Substitutions in a minibinder against a Vibrio TPR repeat protein

The starting design is a 93-residue minibinder that lays two helices against its target, a putative TPR repeat protein from Vibrio. No assay stands behind what follows: every structure and every effect on binding is a model's prediction.

Target: MTAKTDLDNDVWLWFSVRWQRFVDQTRFSLQKERIATEFEQLKTCALFIGYPRSGHSIYGSILDAHPDMLVAHRLDALACVGKKPDMKKLGYLIKRNSERFAQNSRMLTGYAYDIDTGWQGKHRNLVAVADQEGKRTTLKLGENPELIETLLGQDKPMVKFIHITRNPFDNIATWSRRMGRSLEYTTDKYLELCRYNKEIISRLPENRVVTLRHEDLIDDFESTVGTLLDYLELEKDPHIIAKCRESVYSSPNQSRNKVNWSPDLVHRVETEIQAFDFMRHYHFGN

Starting design: MDDLKEILKELKELKKELKKKQKKSKKNRKEDRKEFKAFLKNSGKSKKEIDEDEEEFEKYEEAFMKFFKDMLKLLDLIEKELEEEEKKEKKKR

The predicted pose of the binder on its target:
């Protein structure tokens, strides 16, 4: 029952974000000359690829807490990209979404990732923006691989990708419970995303994608955040990093233990993930 | 002119996304109803309590069907207005 209610609320949230995005696109079109100048210094537009419930919202909240970056939440910015992307428009859409998300207490599926740096939904010098969509970006790029070349061809901002992984048994278990679908159904969907992300990553230069583990954020926070900030060419301010650390769990949540895994399904997942370099180190026991 | 054409393209894409979401929601509702009925059968609730819960579930379903219908109708009206404005701009050229 609760899972069904959450899905219905997600539809209303989904439309609200889409309507706001349409309004912002209209405003950009009508005031393009004025608004576009605000994004002349923008260096990077980052796109998350990945999996629902992988923990990428924690990474997005950390980045949005940085004074030189804004992160959109559930924007689906790629839906606004044509064959000739207007990257300053994307910057504007991300900025507006981030500002509104901050004004709405940063609630996402019943959890808020408020990090008290004063910079979430605000910026000092806007160097980077990101869309924290994940699954929809993976699906769009997988279904339209020619878009990858179009995005890689952009400059100021340059497009970079952030791929967040989590132990598949924890990811599938959490996503299955959130969807209200069986582990078997969710496993099929999860592996489909893995296959798409493998293909997407194979088309990217090494300096245009970073893969980060959810578990490493918990176990090795400063090094993990430092890697991400270096990747985005953002200043590593110890005060900002310390504030972010206070908001992160002290140990991994192993949700795999909250559901009944058949031995056959465990074996299937362990076998199939061997096809993916970014998944090979995971198994049910770790 | 180019602004109106761009805005109209963006609106048509939003309509496409909404229709796709509506279709997915209809498919999911069929499965959700099966699960809800199974839950109620195993709940230990009285017949009256089961009937009340089923009625409440139907109200939720109706509300979401109405939401999609109303939003598509709104987008259709906005699209019509933009197409009329585009025609006006063409005549000025």
């Amino acid at each position: 029952m609760t899972a069904k209610t959450d899905l219905d609320n997600d539809v209303w949230l989904w439309f609200s974000v889409r309507w706001q995005r349409f309004v912002d696109q209209t405003r950009f079109s009508l005031q393009k000359e004025r608004i576009a100048t605000e994004f002349e210094q923008l260096k990077t537009c980052a796109l998350f690829i990945g999996y629902p419930r992988s923990g990428h919202s924690i990474y997005g909240s950390i980045l949005d807490a940085h004074p030189d970056m804004l992160v959109a939440h559930r924007l689906d910015a790629l839906a606004c990209v044509g064959k000739k992307p207007d990257m300053k428009k994307l910057g504007y859409l991300i900025k507006r979404n981030s500002e509104r998300f901050a004004q709405n207490s940063r609630m996402l599926t019943g959890y808020a990732y408020d990090i008290d740096t004063g910079w979430q939904g605000k910026h000092r010098n806007l160097v980077a923006v990101a869309d924290q969509e994940g699954k929809r970006t993976t699906l769009k790029l997988g279904e339209n691989p020619e878009l990858i070349e179009t995005l890689l061809g952009q400059d100021k901002p340059m497009v970079k990708f952030i791929h967040i992984t989590r132990n598949p048994f924890d990811n599938i278990a959490t996503w299955s419970r959130r969807m209200g679908r069986s582990l078997e159904y969710t496993t099929d969907k999860y592996l489909e995303l893995c296959r798409y992300n493998k293909e997407i990553i194979s088309r990217l230069p090494e300096n245009r994608v970073v893969t980060l583990r959810h578990e490493d954020l918990i176990d090795d926070f400063e090094s993990t955040v430092g890697t991400l900030l270096d990747y985005l060419e953002l200043e590593k301010d110890p005060h900002i990093i310390a504030k972010c650390r206070e908001s992160v769990y002290s140990s991994p949540n192993q949700s795999r233990n909250k559901v009944n895994w058949s031995p056959d399904l465990v074996h299937r997942v362990e076998t199939e993930i061997q096809a993916f370099d970014f998944m090979r180190h995971y198994h049910f026991g770790n | 002119m180019d602004d109106l054409k761009e805005i109209l393209k963006e609106l048509k894409e939003l309509k496409k996304e909404l229709k796709k979401k509506q279709k997915k929601s209809k498919k999911n509702r069929k499965e959700d109803r099966k699960e809800f009925k199974a839950f109620l059968k195993n709940s230990g609730k009285s017949k009256k309590e089961i009937d009340e819960d089923e009625e409440e579930f139907e109200k939720y379903e109706e509300a979401f069907m109405k939401f999609f219908k109303d939003m598509l109708k709104l987008l259709d009206l906005i699209e019509k207005e933009l197409e009329e404005e585009e025609k006006k701009e063409k005549k000025k050229r």

The binder's first helix runs along target Trp14, Phe15, Arg18 and Phe22, with salt bridges to Arg18, Arg21 and Lys89. Its second helix covers target Val11, Phe15 and Trp19. Each variant is made from, and compared with, the best design so far, called the parent sequence. Substitutions are always in the binder.

L14F replaces a first-helix leucine that rests on target Arg18 and Phe22. Is its effect on affinity positive, negative, or null?

Prediction: Strongly positive, and this becomes the parent sequence. The phenylalanine keeps both contacts and adds target Phe15 and Trp19. Its broad ring probably fills this aromatic patch more completely than leucine does.

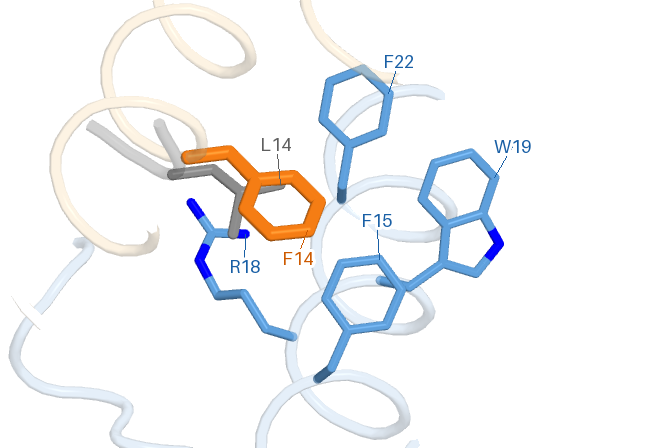
L14F beside target Phe15, Arg18, Trp19 and Phe22, with the old side chain gray, the new one orange and target residues blue. Here and below, any dashes link polar atoms that lie close in one sampled model; the text counts only contacts that most of the models share.

Binder Glu10 touches target Phe22 and Gln25 and pairs with Lys89. On the second helix, Tyr60 hydrogen-bonds to target Thr5 and Ile78 meets target Trp19. Do E10D, Y60R and I78V make a better or a worse binder?

Prediction: Neither; it stays comparable, and the parent sequence stands. The aspartate keeps the salt bridge, the arginine only grazes target Asp8, and the valine loses Trp19. Binder Glu6 trades target Lys89 for Lys32 and Ser29, which may offset the losses.

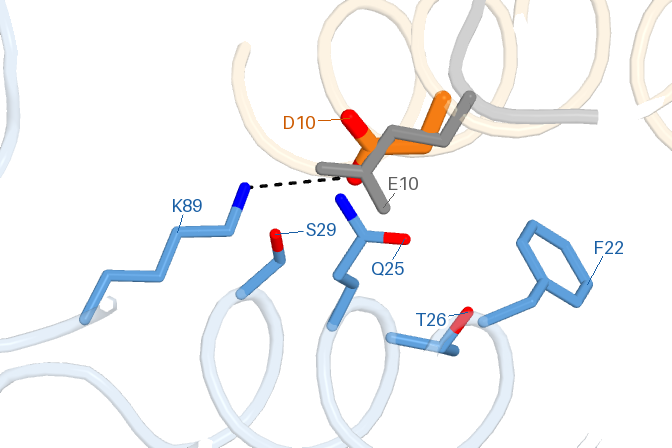
E10D beside target Phe22, Gln25 and Lys89.

E10L removes the acid facing target Lys89, F14L removes the ring from the aromatic patch, and K21F replaces a lysine lying on target Trp14 near Arg136. Do they reduce affinity?

Prediction: Yes, affinity seems to fall sharply, and the variant is dropped. The model cannot place it reliably. Giving up both ring and salt bridge is a plausible cause, though the three effects cannot be separated.

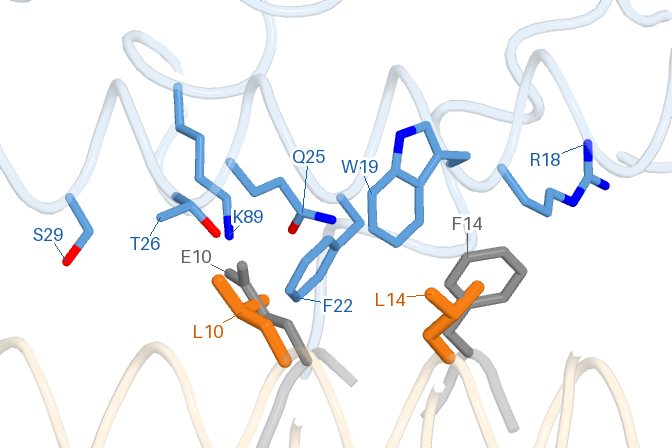
F14L and E10L beside target Trp19, Phe22 and Lys89.

Binder Asp3 touches target Leu30, while Glu10 and Asp32 pair with target Lys89 and Arg181. Weaker or stronger: the binder with D3I, E10H and D32Q?

Prediction: Weaker, so it is set aside. The isoleucine still touches target Leu30, the histidine hydrogen-bonds to Gln25, and the glutamine to the Met179 backbone. These neutral bonds probably fail to repay the lost salt bridges.

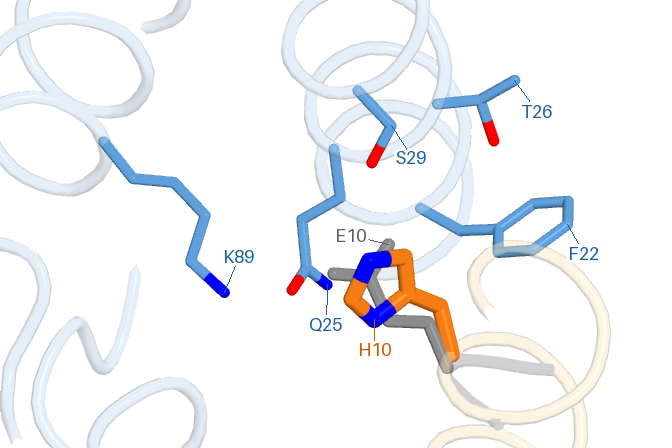
E10H beside target Phe22, Gln25 and Lys89.

E56R reverses the charge of a second-helix glutamate resting against target Met1. Should it be a priority when choosing binders to make?

Prediction: No; binding falls, and the parent sequence stays. The arginine hardly reaches Met1, and binder Phe67 loses target Val11. A positive charge may be unwelcome near the target's amino terminus, though the contacts do not establish that.

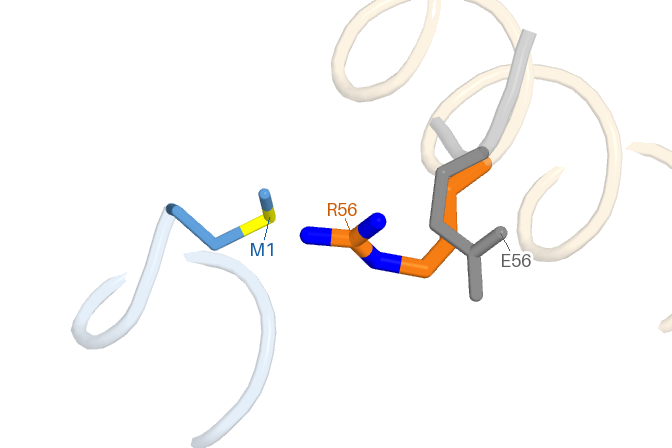
E56R beside target Met1, with the old binder laid onto the new pose.

Binder Phe64 lies against target Leu7, Asp8 and Val11, whereas Lys24 and Glu81 have no lasting target contact. Does the variant with K24E, F64L and E81A bind less well than the parent sequence?

Prediction: No, it binds better and becomes the parent sequence. The leucine only brushes target Asp8, the other two positions stay clear, and binder Tyr60 gains target Lys4 and Leu7. The second helix may settle differently, but the contacts do not clearly explain the gain.

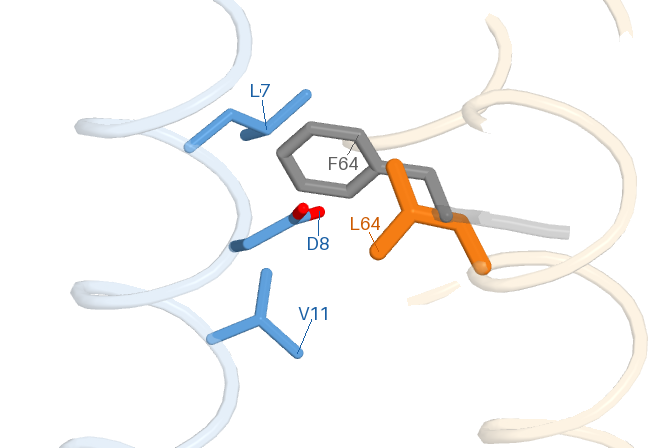
F64L beside target Leu7, Asp8 and Val11.

F14V shrinks the residue in the aromatic patch, D32W replaces the partner of target Arg181, and L64F restores a ring where leucine skims target Asp8. Is the effect on affinity positive, negative, or null?

Prediction: Strongly negative; none is kept. The valine misses target Phe15 and Trp19, and the salt bridges to Arg181 and Lys89 disappear. The tryptophan spreads over target Ala3, Lys4, Gly180 and Arg181, and the phenylalanine regains its old contacts. Extra packing elsewhere apparently cannot make up for these losses.

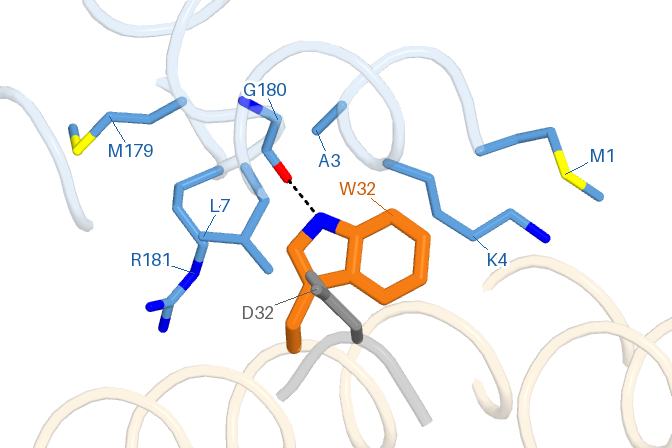
D32W beside target Ala3, Lys4, Gly180 and Arg181.

Binder Asp3 now grazes target Ser29 and Leu30, Glu10 pairs with target Lys89, and Glu86 makes no lasting contact. Do D3E, E10D and E86L give a better or a worse binder?

Prediction: A better binder, and the new parent sequence. The longer acid at position 3 reaches target Leu30, the shorter one at 10 retains Lys89, and the leucine stays off the interface. Binder Glu6 switches from target Lys89 to Lys32. The acids may be better distributed, but E10D also appeared in a comparable variant, and no substitution earns individual credit.

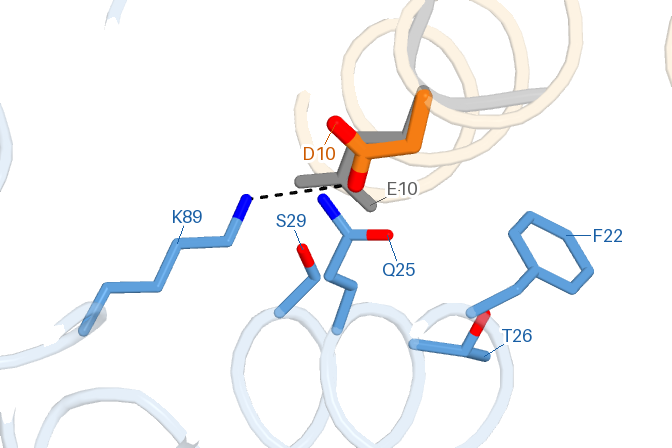
E10D beside target Phe22, Gln25 and Lys89.

Binder Lys21 lies on target Trp14 and pairs with target Asp10, close to the like charge of Arg136. Binder Arg29 and Ala63 have no stable partners. Do K21Y, R29Q and A63R reduce affinity?

Prediction: No, affinity seems steady, and the parent sequence remains. The tyrosine packs against target Val11 and Trp14, the glutamine finds no partner, and the arginine pairs with target Asp8. One salt bridge is lost and another gained, with no evident profit.

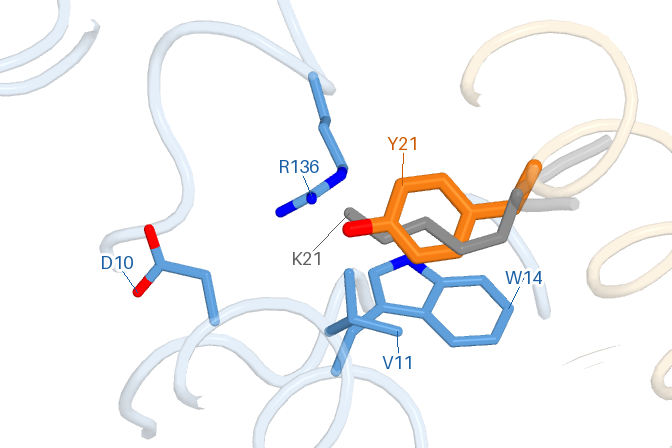
K21Y beside target Asp10, Val11, Trp14 and Arg136.

K21Y alone replaces that same lysine, the partner of target Asp10 and Trp14. Weaker or stronger?

Prediction: Neither, so the lysine stays. The ring again covers target Val11 and Trp14. Added packing and relief from target Arg136 probably balance the lost salt bridge.

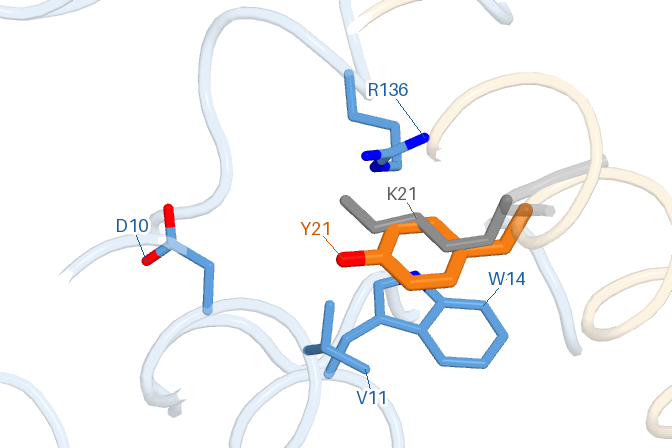
K21Y beside target Asp10, Val11, Trp14 and Arg136.

Binder Glu13 skims target Ala79, Glu17 lies on target Trp14 and pairs with Arg21 near Asp76, and Ile78 touches target Trp19. Should a variant with E13S, E17F and I78W be prioritized?

Prediction: No; binding falls steeply, and it is discarded. No dependable bound arrangement emerges. Losing the acid beside target Arg21, or crowding Trp19 with another tryptophan, could be responsible.

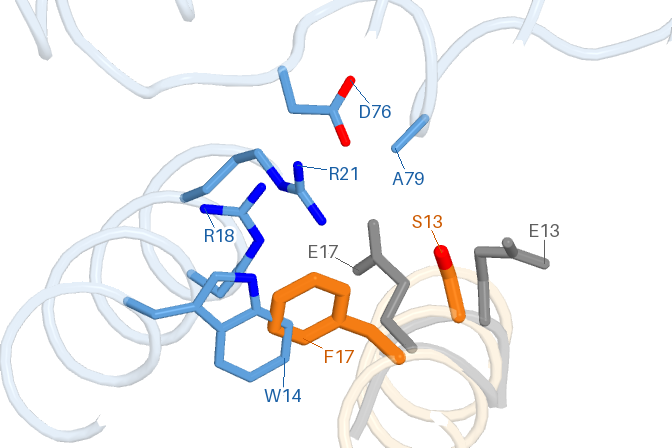
E17F and E13S beside target Trp14, Arg21 and Ala79, with the variant laid onto the earlier design's pose.

Along the first helix, Asp10 pairs with target Lys89, Leu11 touches target Phe22, and Leu18 covers target Trp14 and Phe15. With D10T, L11A and L18Q, does the variant bind less well?

Prediction: Yes, far less well, and it goes no further. The threonine loses the salt bridge, and the polar glutamine scarcely meets the two rings. The alanine still touches target Phe22, but binder Ile7 no longer does. Charge pairing and hydrophobic cover probably both suffer.

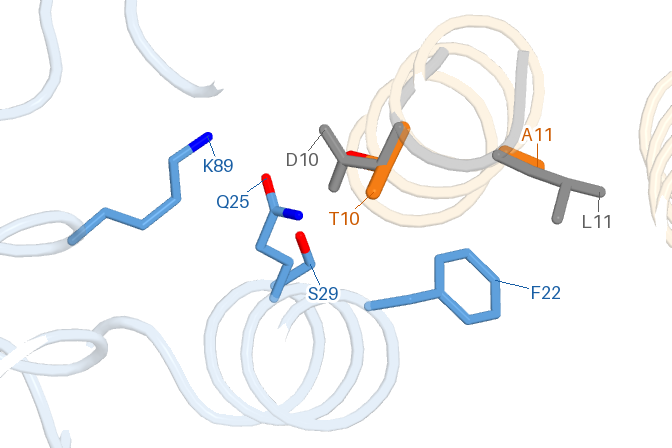
D10T and L11A beside target Phe22, Gln25 and Lys89.

E3P replaces the glutamate on target Leu30, K21Y the lysine paired with target Asp10, and A63R an alanine without a partner. Is the effect on affinity positive, negative, or null?

Prediction: Null, leaving the parent sequence in place. The proline touches target Ser29, the tyrosine Val11 and Trp14, and the arginine pairs with Asp8. Proline is probably tolerated because a helix's first turn does not need its backbone hydrogen-bond donor.

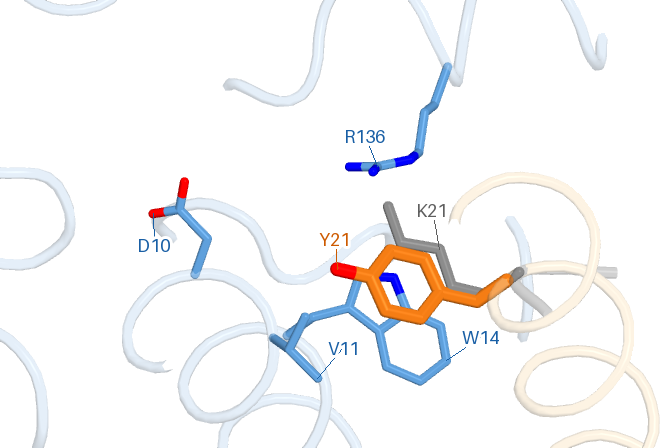
K21Y beside target Asp10, Val11, Trp14 and Arg136.

Binder Glu3 touches target Leu30, Leu11 meets target Phe22, and Glu17 pairs with target Arg21. Do E3H, L11W and E17N make a better or a worse binder?

Prediction: A much worse binder, which is not kept. Its placement on the target is uncertain. Tryptophan may be too bulky beside target Phe22, and asparagine cannot form the salt bridge, but neither is tested alone.

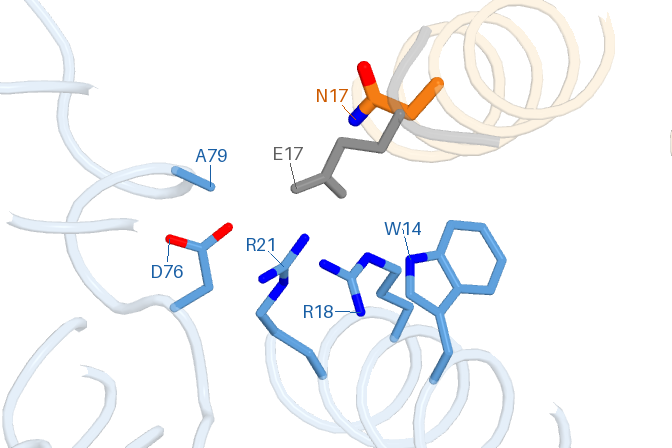
E17N beside target Trp14, Arg18 and Arg21, with the variant laid onto the earlier design's pose.

E3F changes the residue on target Leu30, D10V the partner of target Lys89, and L18I the leucine over target Trp14 and Phe15. Do they reduce affinity?

Prediction: Yes, affinity seems to drop greatly, and the parent sequence holds. All three keep their packing partners, but the salt bridges to target Lys89 and Lys32 vanish, and binder Ile7 loses target Phe22 and Leu30. Lost charge pairing is a likely contributor, and valine and isoleucine also favor helices less than leucine does.

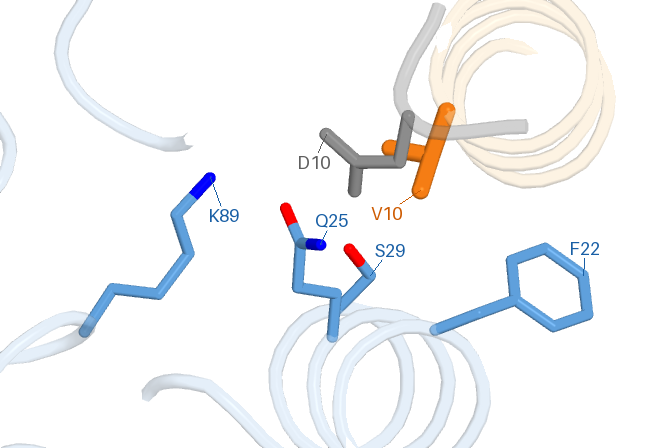
D10V beside target Phe22, Gln25 and Lys89.

The best design overall carries D3E, E10D, L14F, K24E, F64L, E81A and E86L. It is predicted to bind far better than the starting design, with a confidently modelled interface.

Final design: MDELKEILKDLKEFKKELKKKQKESKKNRKEDRKEFKAFLKNSGKSKKEIDEDEEEFEKYEEALMKFFKDMLKLLDLIEKALEEELKKEKKKR

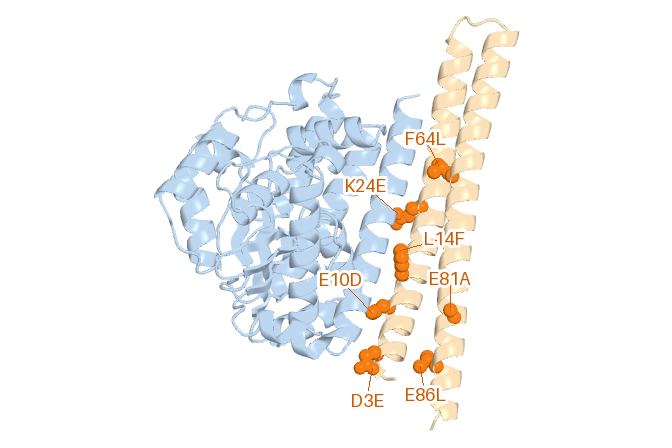
The final complex, with the target pale blue, the binder pale orange and side chains that differ from the start as orange spheres.

What does this target want? The predictions favor phenylalanine at binder position 14, against target Phe15, Arg18, Trp19 and Phe22; this is the only gain traced to one substitution. Around it, the best design keeps hydrophobic side chains at 7, 11, 18, 67, 68, 71 and 78, covering the target's helical face from Val11 to Leu30.

The predictions also favor acids at binder positions 10, 17 and 32, facing target Lys89, Arg21 and Arg181. Every variant that removes one fares worse, though always alongside other substitutions. Position 21 accepts lysine or tyrosine, and position 3 tolerates proline. Avoid a smaller residue at 14 and arginine at 56, and be wary of a very large residue at 11 or a polar one at 18.